# Substitutions in an antibody Fv against a RelE/ParE family toxin

The target is a bacterial RelE/ParE family toxin from a type II toxin-antitoxin system.

Target sequence: MWRVVDHPDAAVEYRRLDAREAVAVDNAIAKLALLGPSLPYPHSSAVRSAEKLRELRPRGGRSITRALYRQFGEVFVVGAYGPEAQHDRKGFAKACRDAELRLNQIEE

Starting Fv, numbered sequentially along each chain: VH: QVQLQQSGAELVRPGTSVKISCKASGYSFKFLFMGWVKQRPGHGLEWIGDIFPALNKINYNEKFKGKATLTADTSSSTAYMQLSSLTSEDSAVYFCATQNGFKQYWGQGTTLTVSS VL: DIQMTQSSSSFSVSLGDRTTITCKASEDVSVFLAWFQQKPGNAPRLLISGATTLLTGVPSRFSGSGSGKDYTLSITSLQTEDVATYYCQQFHDLPFTFGGGTKLEIK

Folding the sequences together gives this model.
């Protein structure tokens, strides 16, 4: 089973989620913990603008929330939570940028 | 599962300092939020602060700033809490605890007695 | 800081009865509410997190409910091993805070 953790700033964003989205995110994180790098679409996808960033998609993409994450060895670290792109294109782009900046702080 | 093993009970004099340890196993230590909680009879449970070792990111409850200092040593998978300028008010059981999403894992507790 | 209030500090119930323990937050804490059981000499044991989510290995007679500011822990068919002090905790905003505890005793 894989470990999935939040970056400190992502943890703040996680706690701001409403109840339905927090539960959906928790369930999606459980799937990532079980399957790791093998987690298939529609539950996970690459982020086009970021080579090392993946998008976790709660409820197979039906939820409005995304978790932006990166693998560090045997651990996945969520760098940011934000809206899905079709719901809020600007918010998604910001979440991806935030995730990259935050995750780049972590030494491998 | 994560297991947290704390250092043993301490009996110390007022005005001194003490350092309590919390060793983690079964988890990637540098990515654990390691929190600390104080329990005194009649005062319930108080969250002191936490540390994220990979970034040395520390959050203190304002009440404990200046009293508690949180550190982490990734090479030994051990978090530390130092308590300074000890008084009888610092006599308590201290717990370390992780937080990740909805899950928490707690150490067994360390009893601190500050006695003249 | 968000204040967590458990209005009853202790009460007695009969074996097999249903009991409820309440917790009130000074601010909306959404689903970021946990319930702990603590017996003397032990660390708190997490029973319920996310306000309603029962942890693995916790008996199904425990349940959590509530939202916003008002939360309830329910124990159906009380057992002798359920004698303990019960704490709520909000983990919505730093600093995280606990209720004062409710001690459950057998008549």
């Amino acid at each position: 089973m894989w470990r999935v953790v939040d970056h400190p700033d992502a943890a703040v964003e996680y706690r701001r989620l409403d109840a339905r989205e927090a539960v959906a995110v928790d369930n999606a994180i459980a799937k990532l913990a079980l399957l790791g790098p093998s987690l298939p679409y529609p539950h996970s996808s690459a982020v086009r603008s970021a080579e090392k960033l993946r998008e976790l998609r709660p409820r197979g993409g039906r939820s409005i929330t995304r978790a932006l994450y990166r693998q560090f060895g045997e651990v996945f670290v969520v760098g940011a939570y934000g809206p899905e792109a079709q719901h809020d294109r600007k918010g998604f782009a910001k979440a991806c940028r935030d995730a990259e900046l935050r995750l780049n702080q972590i030494e491998e | 599962q994560v297991q947290l093993q704390q250092s043993g009970a301490e009996l110390v004099r007022p005005g001194t300092s003490v350092k309590i340890s919390c060793k983690a196993s079964g988890y990637s230590f540098k990515f654990l939020f390691m929190g600390w909680v104080k329990q005194r009879p009649g005062h319930g449970l108080e969250w002191i602060g936490d540390i994220f070792p990979a970034l040395n990111k520390i959050n203190y409850n304002e009440k404990f700033k200046g009293k508690a200092t949180l550190t982490a040593d990734t090479s030994s998978s051990t978090a530390y809490m130092q308590l300074s300028s000890l008084t009888s008010e610092d006599s308590a059981v201290y717990f370390c605890a992780t937080q990740n999403g909805f899950k928490q894992y707690w150490g067994q507790g360390t009893t601190l007695t500050v006695s003249s | 800081d968000i204040q967590m209030t458990q209005s009853s500090s202790s009460f007695s119930v009969s074996l097999g009865d249903r009991t409820t323990i309440t917790c009130k937050a000074s601010e909306d804490v959404s689903v970021f509410l946990a319930w702990f059981q603590q017996k003397p000499g032990n660390a708190p044991r997490l029973l319920i997190s996310g306000a309603t989510t029962l942890l693995t290995g916790v008996p199904s007679r425990f349940s959590g409910s509530g939202s916003g500011k008002d939360y309830t822990l329910s124990i159906t068919s009380l057992q002798t091993e359920d004698v303990a002090t019960y704490y709520c905790q909000q983990f919505h905003d730093l600093p995280f805070t606990f209720g004062g505890g409710t001690k459950l005793e057998i008549k």

Every structure and binding outcome here is a prediction drawn from a computed model, and none has been measured.

## Design 1: VH N100L and VL S30Y

How do VH N100L and VL S30Y alter the interaction with the target?

Prediction: The interaction is greatly diminished. In the starting Fv, VH Asn100 in CDR-H3 hydrogen-bonds to the backbone of target Val4, which a leucine side chain cannot do. VL Ser30 in CDR-L1 only grazes target Leu17 to Ala19, where tyrosine adds bulk. The variant has no reliable placement, so the cause is uncertain. The starting Fv remains the current lead.

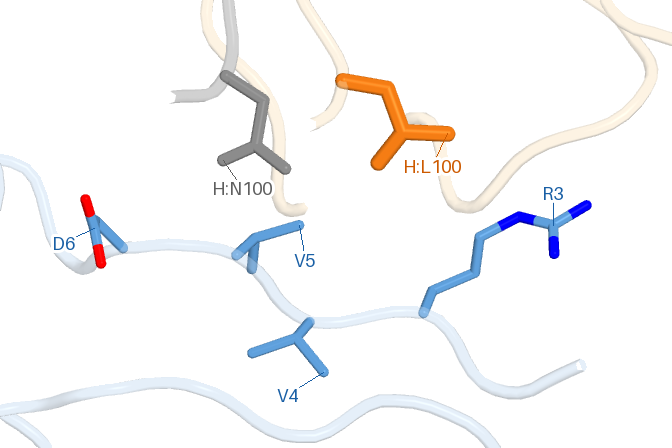
VH N100L, overlaid on the earlier pose near target Arg3 to Asp6, with the old side chain gray, the new one orange and target residues blue. Throughout, dashed lines are the polar contacts of just the one model drawn; the description keeps to bonds found in a majority of the models.

## Design 2: VL D93N

Can I order VL D93N without worrying about losing binding?

Prediction: No, binding likely drops sharply. VL Asp93 in CDR-L3 forms a salt bridge with target Arg16, whereas neutral asparagine holds no lasting contact. Elsewhere, VH Phe33 loses target Ala11 and VH Leu55 loses target Ile106, while VH Leu32 gains target Val5. The lost charge pair may therefore be only part of the explanation.

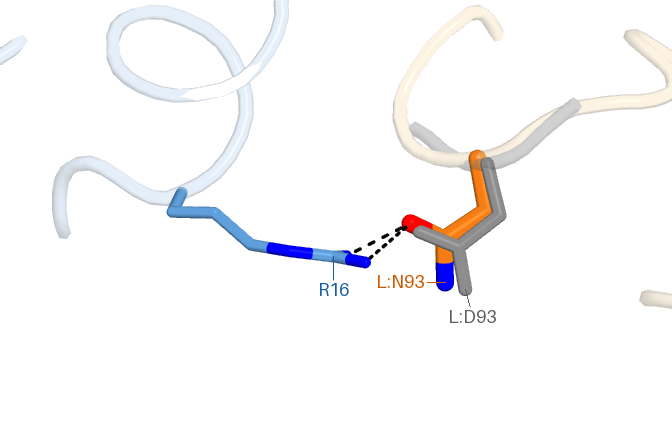
VL D93N beside target Arg16.

## Design 3: VH Y27K and VH L55S

How would you describe the impact of VH Y27K with VH L55S on binding?

Prediction: Strongly negative, most likely. VH Tyr27 in CDR-H1 rests against target Arg3 and Val5, and VH Leu55 in CDR-H2 against target His7, Pro8, Gln105 and Ile106. Lysine could repel the arginine, and serine gives up nonpolar surface. Both are inferences, since the model cannot place this variant with confidence.

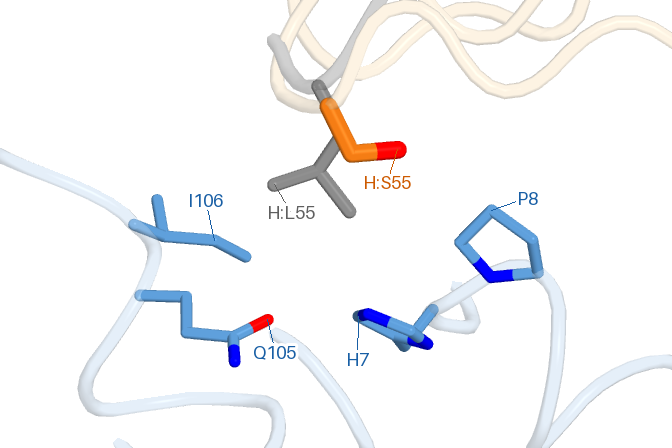
VH L55S with target His7, Pro8, Gln105 and Ile106.

## Design 4: VH F52W and VL S30F

Which direction does affinity move with VH F52W and VL S30F?

Prediction: Steeply downward. VH Phe52 in CDR-H2 lies against target Pro8, a typically favorable pairing of rings, while VL Ser30 hardly reaches the target. Both substitutions add bulk, but no dependable complex emerges to show whether either causes crowding.

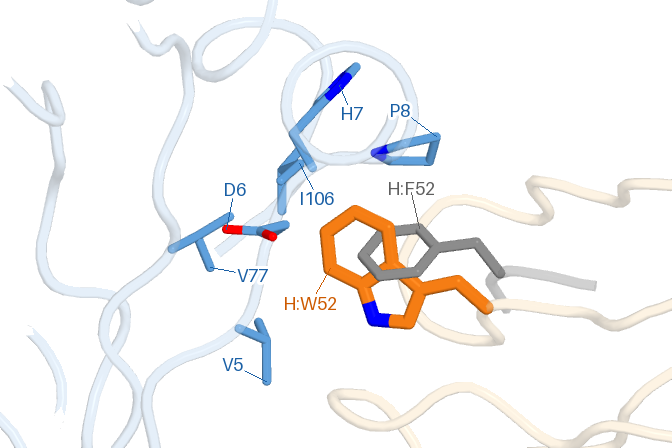
VH F52W, overlaid on the earlier pose near target Val5 to Pro8, Val77 and Ile106.

## Design 5: VH N100D and VL F32T

Suppose VH N100D and VL F32T are introduced. What happens to binding?

Prediction: It probably weakens a great deal. VL Phe32 in CDR-L1 covers target Tyr14 and Arg15, large side chains that a small threonine is unlikely to span. Aspartate puts a charge where VH Asn100 meets target Val4 and Val5. With the variant's position unresolved, the two effects cannot be separated.

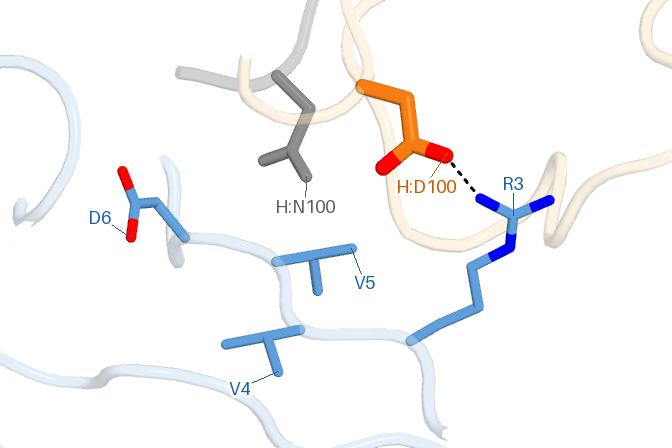
VH N100D with target Arg3, Val4, Val5 and Asp6.

## Design 6: VH Y27L and VH N100D

How do VH Y27L and VH N100D alter the interaction with the target?

Prediction: The interaction is enhanced. VH Asp100 trades asparagine's contacts with target Val4 and Val5 for a salt bridge with target Arg3. VH Leu27 stays against that arginine but lets go of target Val5. VH Phe31, Phe33 and Phe102 also lose target Val5, Ala11 and Tyr14, respectively.

The new charge pair plausibly outweighs these losses, though neither substitution is tested alone. The result also casts suspicion on VL F32T in design 5. Both VH substitutions carry forward in what is now the current lead.

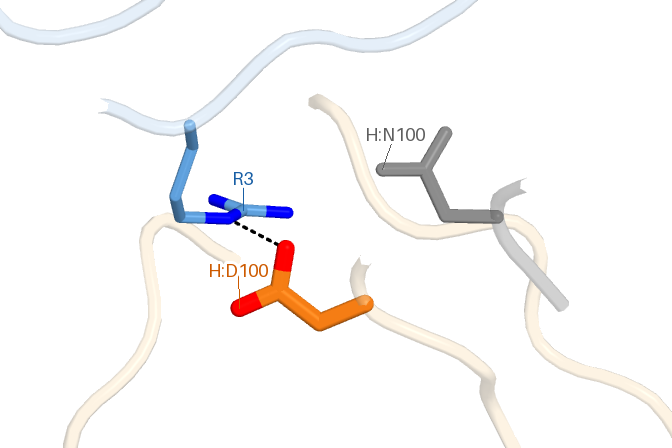
VH N100D beside target Arg3, with the old binder overlaid on the new pose.

## Design 7: VH F52Y

Can I order VH F52Y without worrying about losing binding?

Prediction: No, binding likely falls far below that of the current lead. Tyrosine adds only a hydroxyl to the ring that meets target Pro8, yet the model no longer settles on a binding position. The site may lack room or a hydrogen-bond partner for that group.

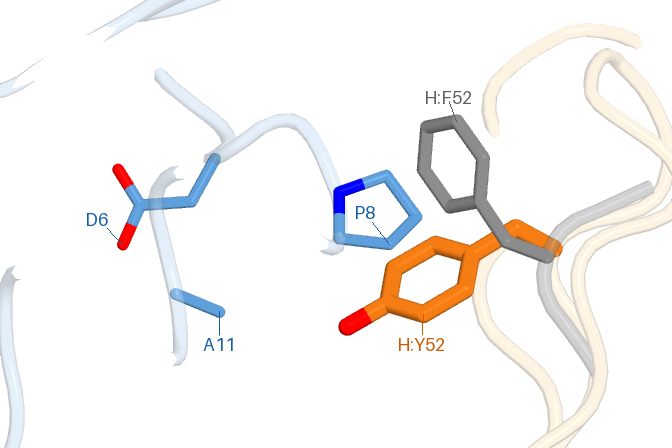
VH F52Y, overlaid on the earlier pose near target Asp6, Pro8 and Ala11.

## Design 8: VL H92R

How would you describe the impact of VL H92R on binding?

Prediction: Positive, most likely. Histidine and arginine at this CDR-L3 position both hydrogen-bond to target Arg15 through their own backbone. VH Phe33 gains contact with target Val5, while VL Asp93 loses its salt bridge with target Arg16, so that bridge appears dispensable here. The contacts do not clearly explain the gain. VL H92R joins the current lead.

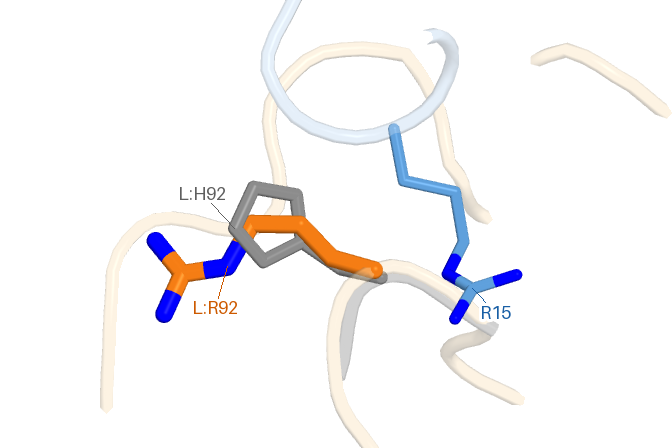
VL H92R beside target Arg15.

## Design 9: VH F33R and VL R92W

Which direction does affinity move with VH F33R and VL R92W?

Prediction: Far downward. VH Phe33 in CDR-H1 sits against nonpolar target Val5 and Pro8. Arginine abandons those contacts and brings a positive charge near target Arg15, a likely source of repulsion. VL Trp92 lies along target Arg15 and Arg16, and salt bridges form elsewhere, but VL Val31 and Phe32 lose target Ala19 and Ala22. New contacts alone do not guarantee a better prediction.

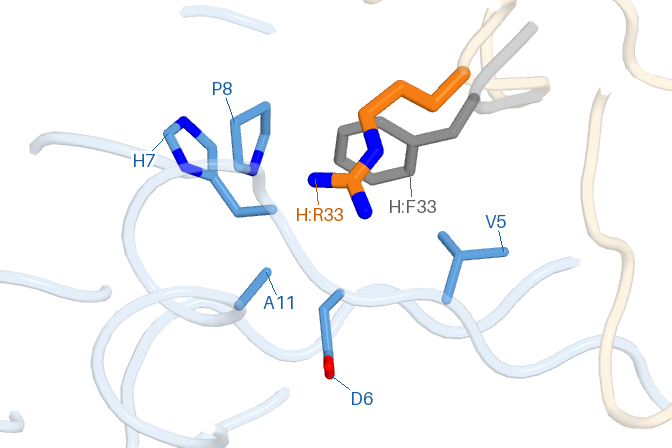
VH F33R with target Val5 to Pro8 and Ala11.

## Design 10: VL F32N and VL L94F

Suppose VL F32N and VL L94F are introduced. What happens to binding?

Prediction: It probably weakens. VL Phe32 contacts target Tyr14, Arg15 and Ala22, and asparagine replaces that broad packing with a hydrogen bond to the backbone of target Arg15. In CDR-L3, VL Leu94 only brushes the same arginine, and phenylalanine finds no stable partner. As in design 5, losing the ring at VL 32 is a plausible cost, though it is not isolated.

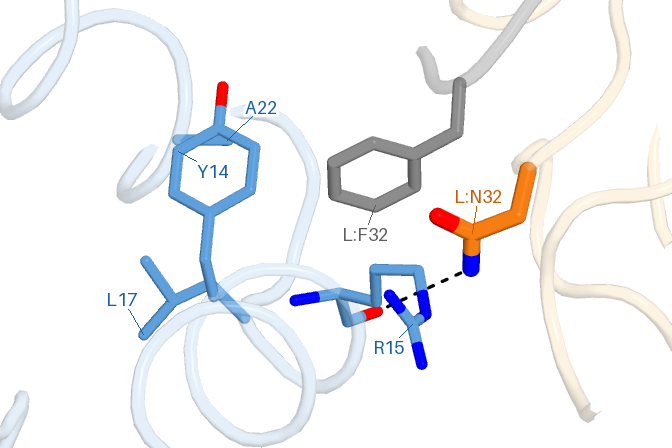
VL F32N with target Tyr14, Arg15, Leu17 and Ala22.

## Design 11: VH F52W

How does VH F52W on its own alter the interaction with the target?

Prediction: The interaction is greatly diminished. Tryptophan extends the contact from target Pro8 to target Val5, Asp6 and His7, and VH Lys57 gains a salt bridge with target Asp9. However, VH Phe33 loses target Val5. Together with design 7, this suggests a site fitted to phenylalanine, where a larger, more polar ring disturbs its neighbors.

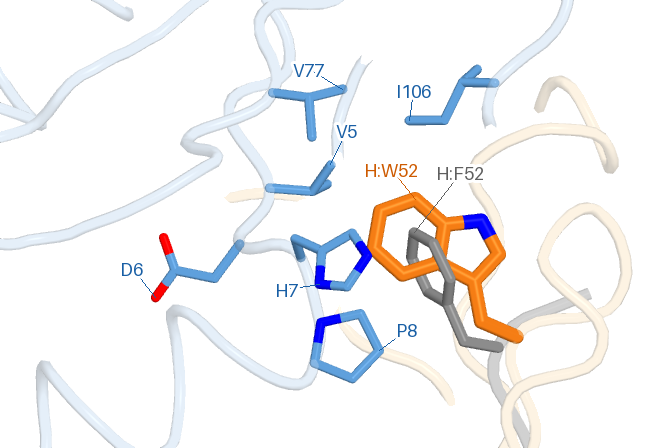
VH F52W with target Val5 to Pro8, Val77 and Ile106.

## Design 12: VH F31P and VH L55F

Can I order VH F31P with VH L55F without worrying about losing binding?

Prediction: No, binding likely drops severely. VH Phe31 in CDR-H1 occupies a hydrophobic patch of target Phe72, Val75, Val77 and Ile106, and its backbone hydrogen-bonds to target Arg3. Proline keeps none of this, and nearby VH Ser28 and Lys30 lose hydrogen bonds too, perhaps because its rigid ring reshapes the loop. VH Phe55 exchanges target Gln105 for Val77, reaching only part of the vacated patch.

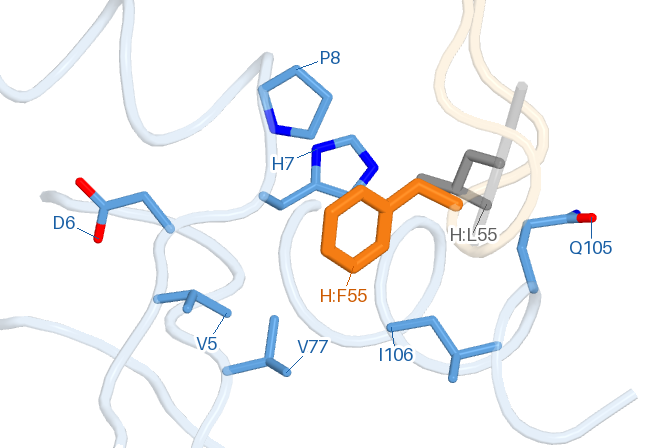
VH L55F with target Val5 to Pro8, Val77, Gln105 and Ile106.

## Design 13: VH L55M and VL R92V

How would you describe the impact of VH L55M with VL R92V on binding?

Prediction: Very negative, most likely. The flexible VH Met55 keeps target His7 and Ile106 but swaps target Pro8 and Gln105 for Val5 and Val77. VL Val92 loses the backbone hydrogen bond to target Arg15. The whole Fv sits differently, so these changes are hard to assign to either substitution.

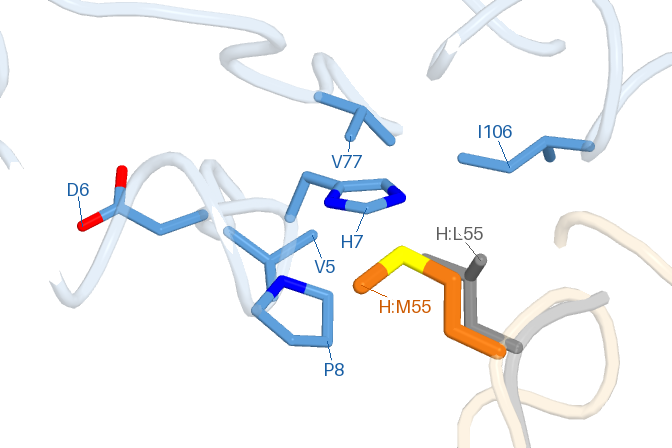
VH L55M near target Val5 to Pro8, Val77 and Ile106, with the old binder overlaid on the new pose.

## Design 14: VH F31L and VH L55I

Which direction does affinity move with VH F31L and VH L55I?

Prediction: Upward. VH Leu31 retains both the hydrophobic patch around target Phe72 and the backbone hydrogen bond to target Arg3, so an aromatic ring seems unnecessary here. VH Ile55 keeps target His7, Pro8 and Gln105, while neighboring VH Ala54 takes over target Ile106. The pair may simply fit this nonpolar surface more comfortably. Both substitutions enter the current lead.

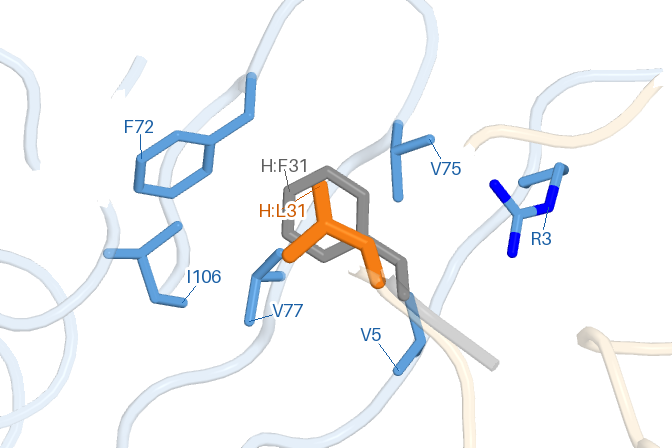
VH F31L with target Arg3, Val5, Phe72, Val75, Val77 and Ile106.

## Design 15: VH L32P and VL R92K

Suppose VH L32P and VL R92K are introduced. What happens to binding?

Prediction: It probably becomes much weaker. VH Leu32 only skims target Arg3, but proline could distort CDR-H1 right beside VH Leu31. Lysine preserves the charge of VL Arg92, whose backbone bonds to target Arg15. Proline is the more drastic change, but no trustworthy structure is available to confirm it as the cause.

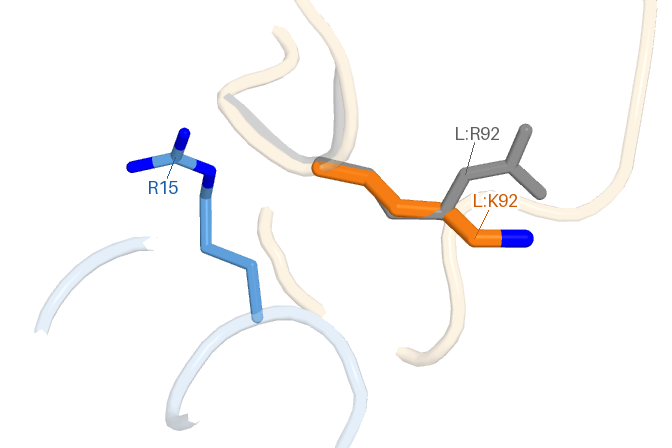
VL R92K, overlaid on the earlier pose beside target Arg15.

## Design 16: VH D100L and VL L94H

How do VH D100L and VL L94H alter the interaction with the target?

Prediction: The interaction is sharply diminished. VH Leu100 touches target Val5 but forfeits aspartate's salt bridge with target Arg3, and VH Leu31 loses its backbone bond to that arginine. VL His94 turns a glancing contact with target Arg15 into a hydrogen bond, while VL Arg92 ends up near the like charge of target Arg16. Releasing target Arg3 is a plausible main cost.

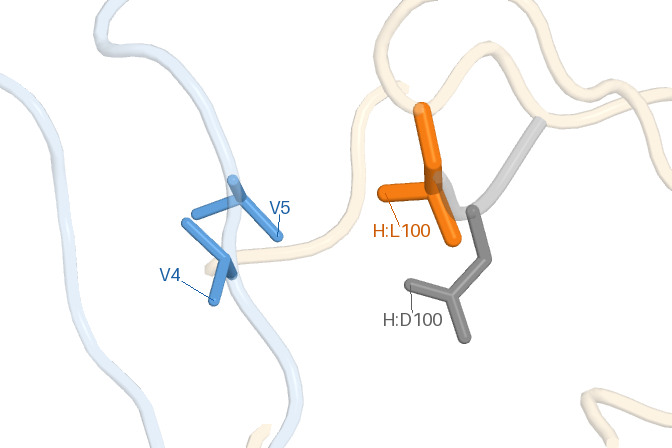
VH D100L near target Val4 and Val5, with the old binder overlaid on the new pose.

## What the predictions favor

The best design overall is design 14, which carries VH Y27L, F31L, L55I and N100D with VL H92R. It is predicted to bind far better than the starting Fv, and its interface is modelled with confidence.

Final sequence: VH: QVQLQQSGAELVRPGTSVKISCKASGLSFKLLFMGWVKQRPGHGLEWIGDIFPAINKINYNEKFKGKATLTADTSSSTAYMQLSSLTSEDSAVYFCATQDGFKQYWGQGTTLTVSS VL: DIQMTQSSSSFSVSLGDRTTITCKASEDVSVFLAWFQQKPGNAPRLLISGATTLLTGVPSRFSGSGSGKDYTLSITSLQTEDVATYYCQQFRDLPFTFGGGTKLEIK

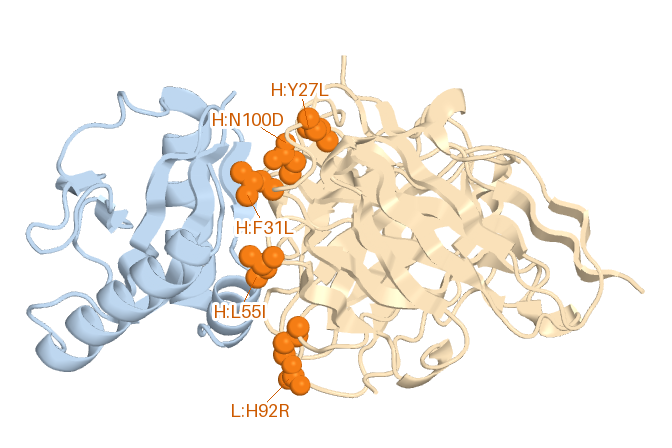
The whole final complex, with the target pale blue, the binder pale orange and side chains that differ from the start as orange spheres.

On VH, the predictions favor nonpolar packing combined with a well-placed negative charge. Asp100 pairs with target Arg3, with VH Leu27 alongside. VH Leu31 covers target Phe72, Val75, Val77 and Ile106, while VH Phe33, Phe52 and Ile55 gather around target Pro8. The gains at VH 27 and 100, and at VH 31 and 55, are supported only as pairs.

On VL, they favor aromatic side chains against target Arg15, supplied by Phe32 and the unvaried Phe96. They also prefer arginine at VL 92 and aspartate at VL 93, although the contacts do not fully explain either preference.

The clearest things to avoid are a larger or more polar ring at VH 52 and asparagine at VL 93, each tested alone. Paired substitutions also argue against proline in CDR-H1, positive charge at VH 27 or 33, leucine at VH 100 and small polar side chains at VL 32.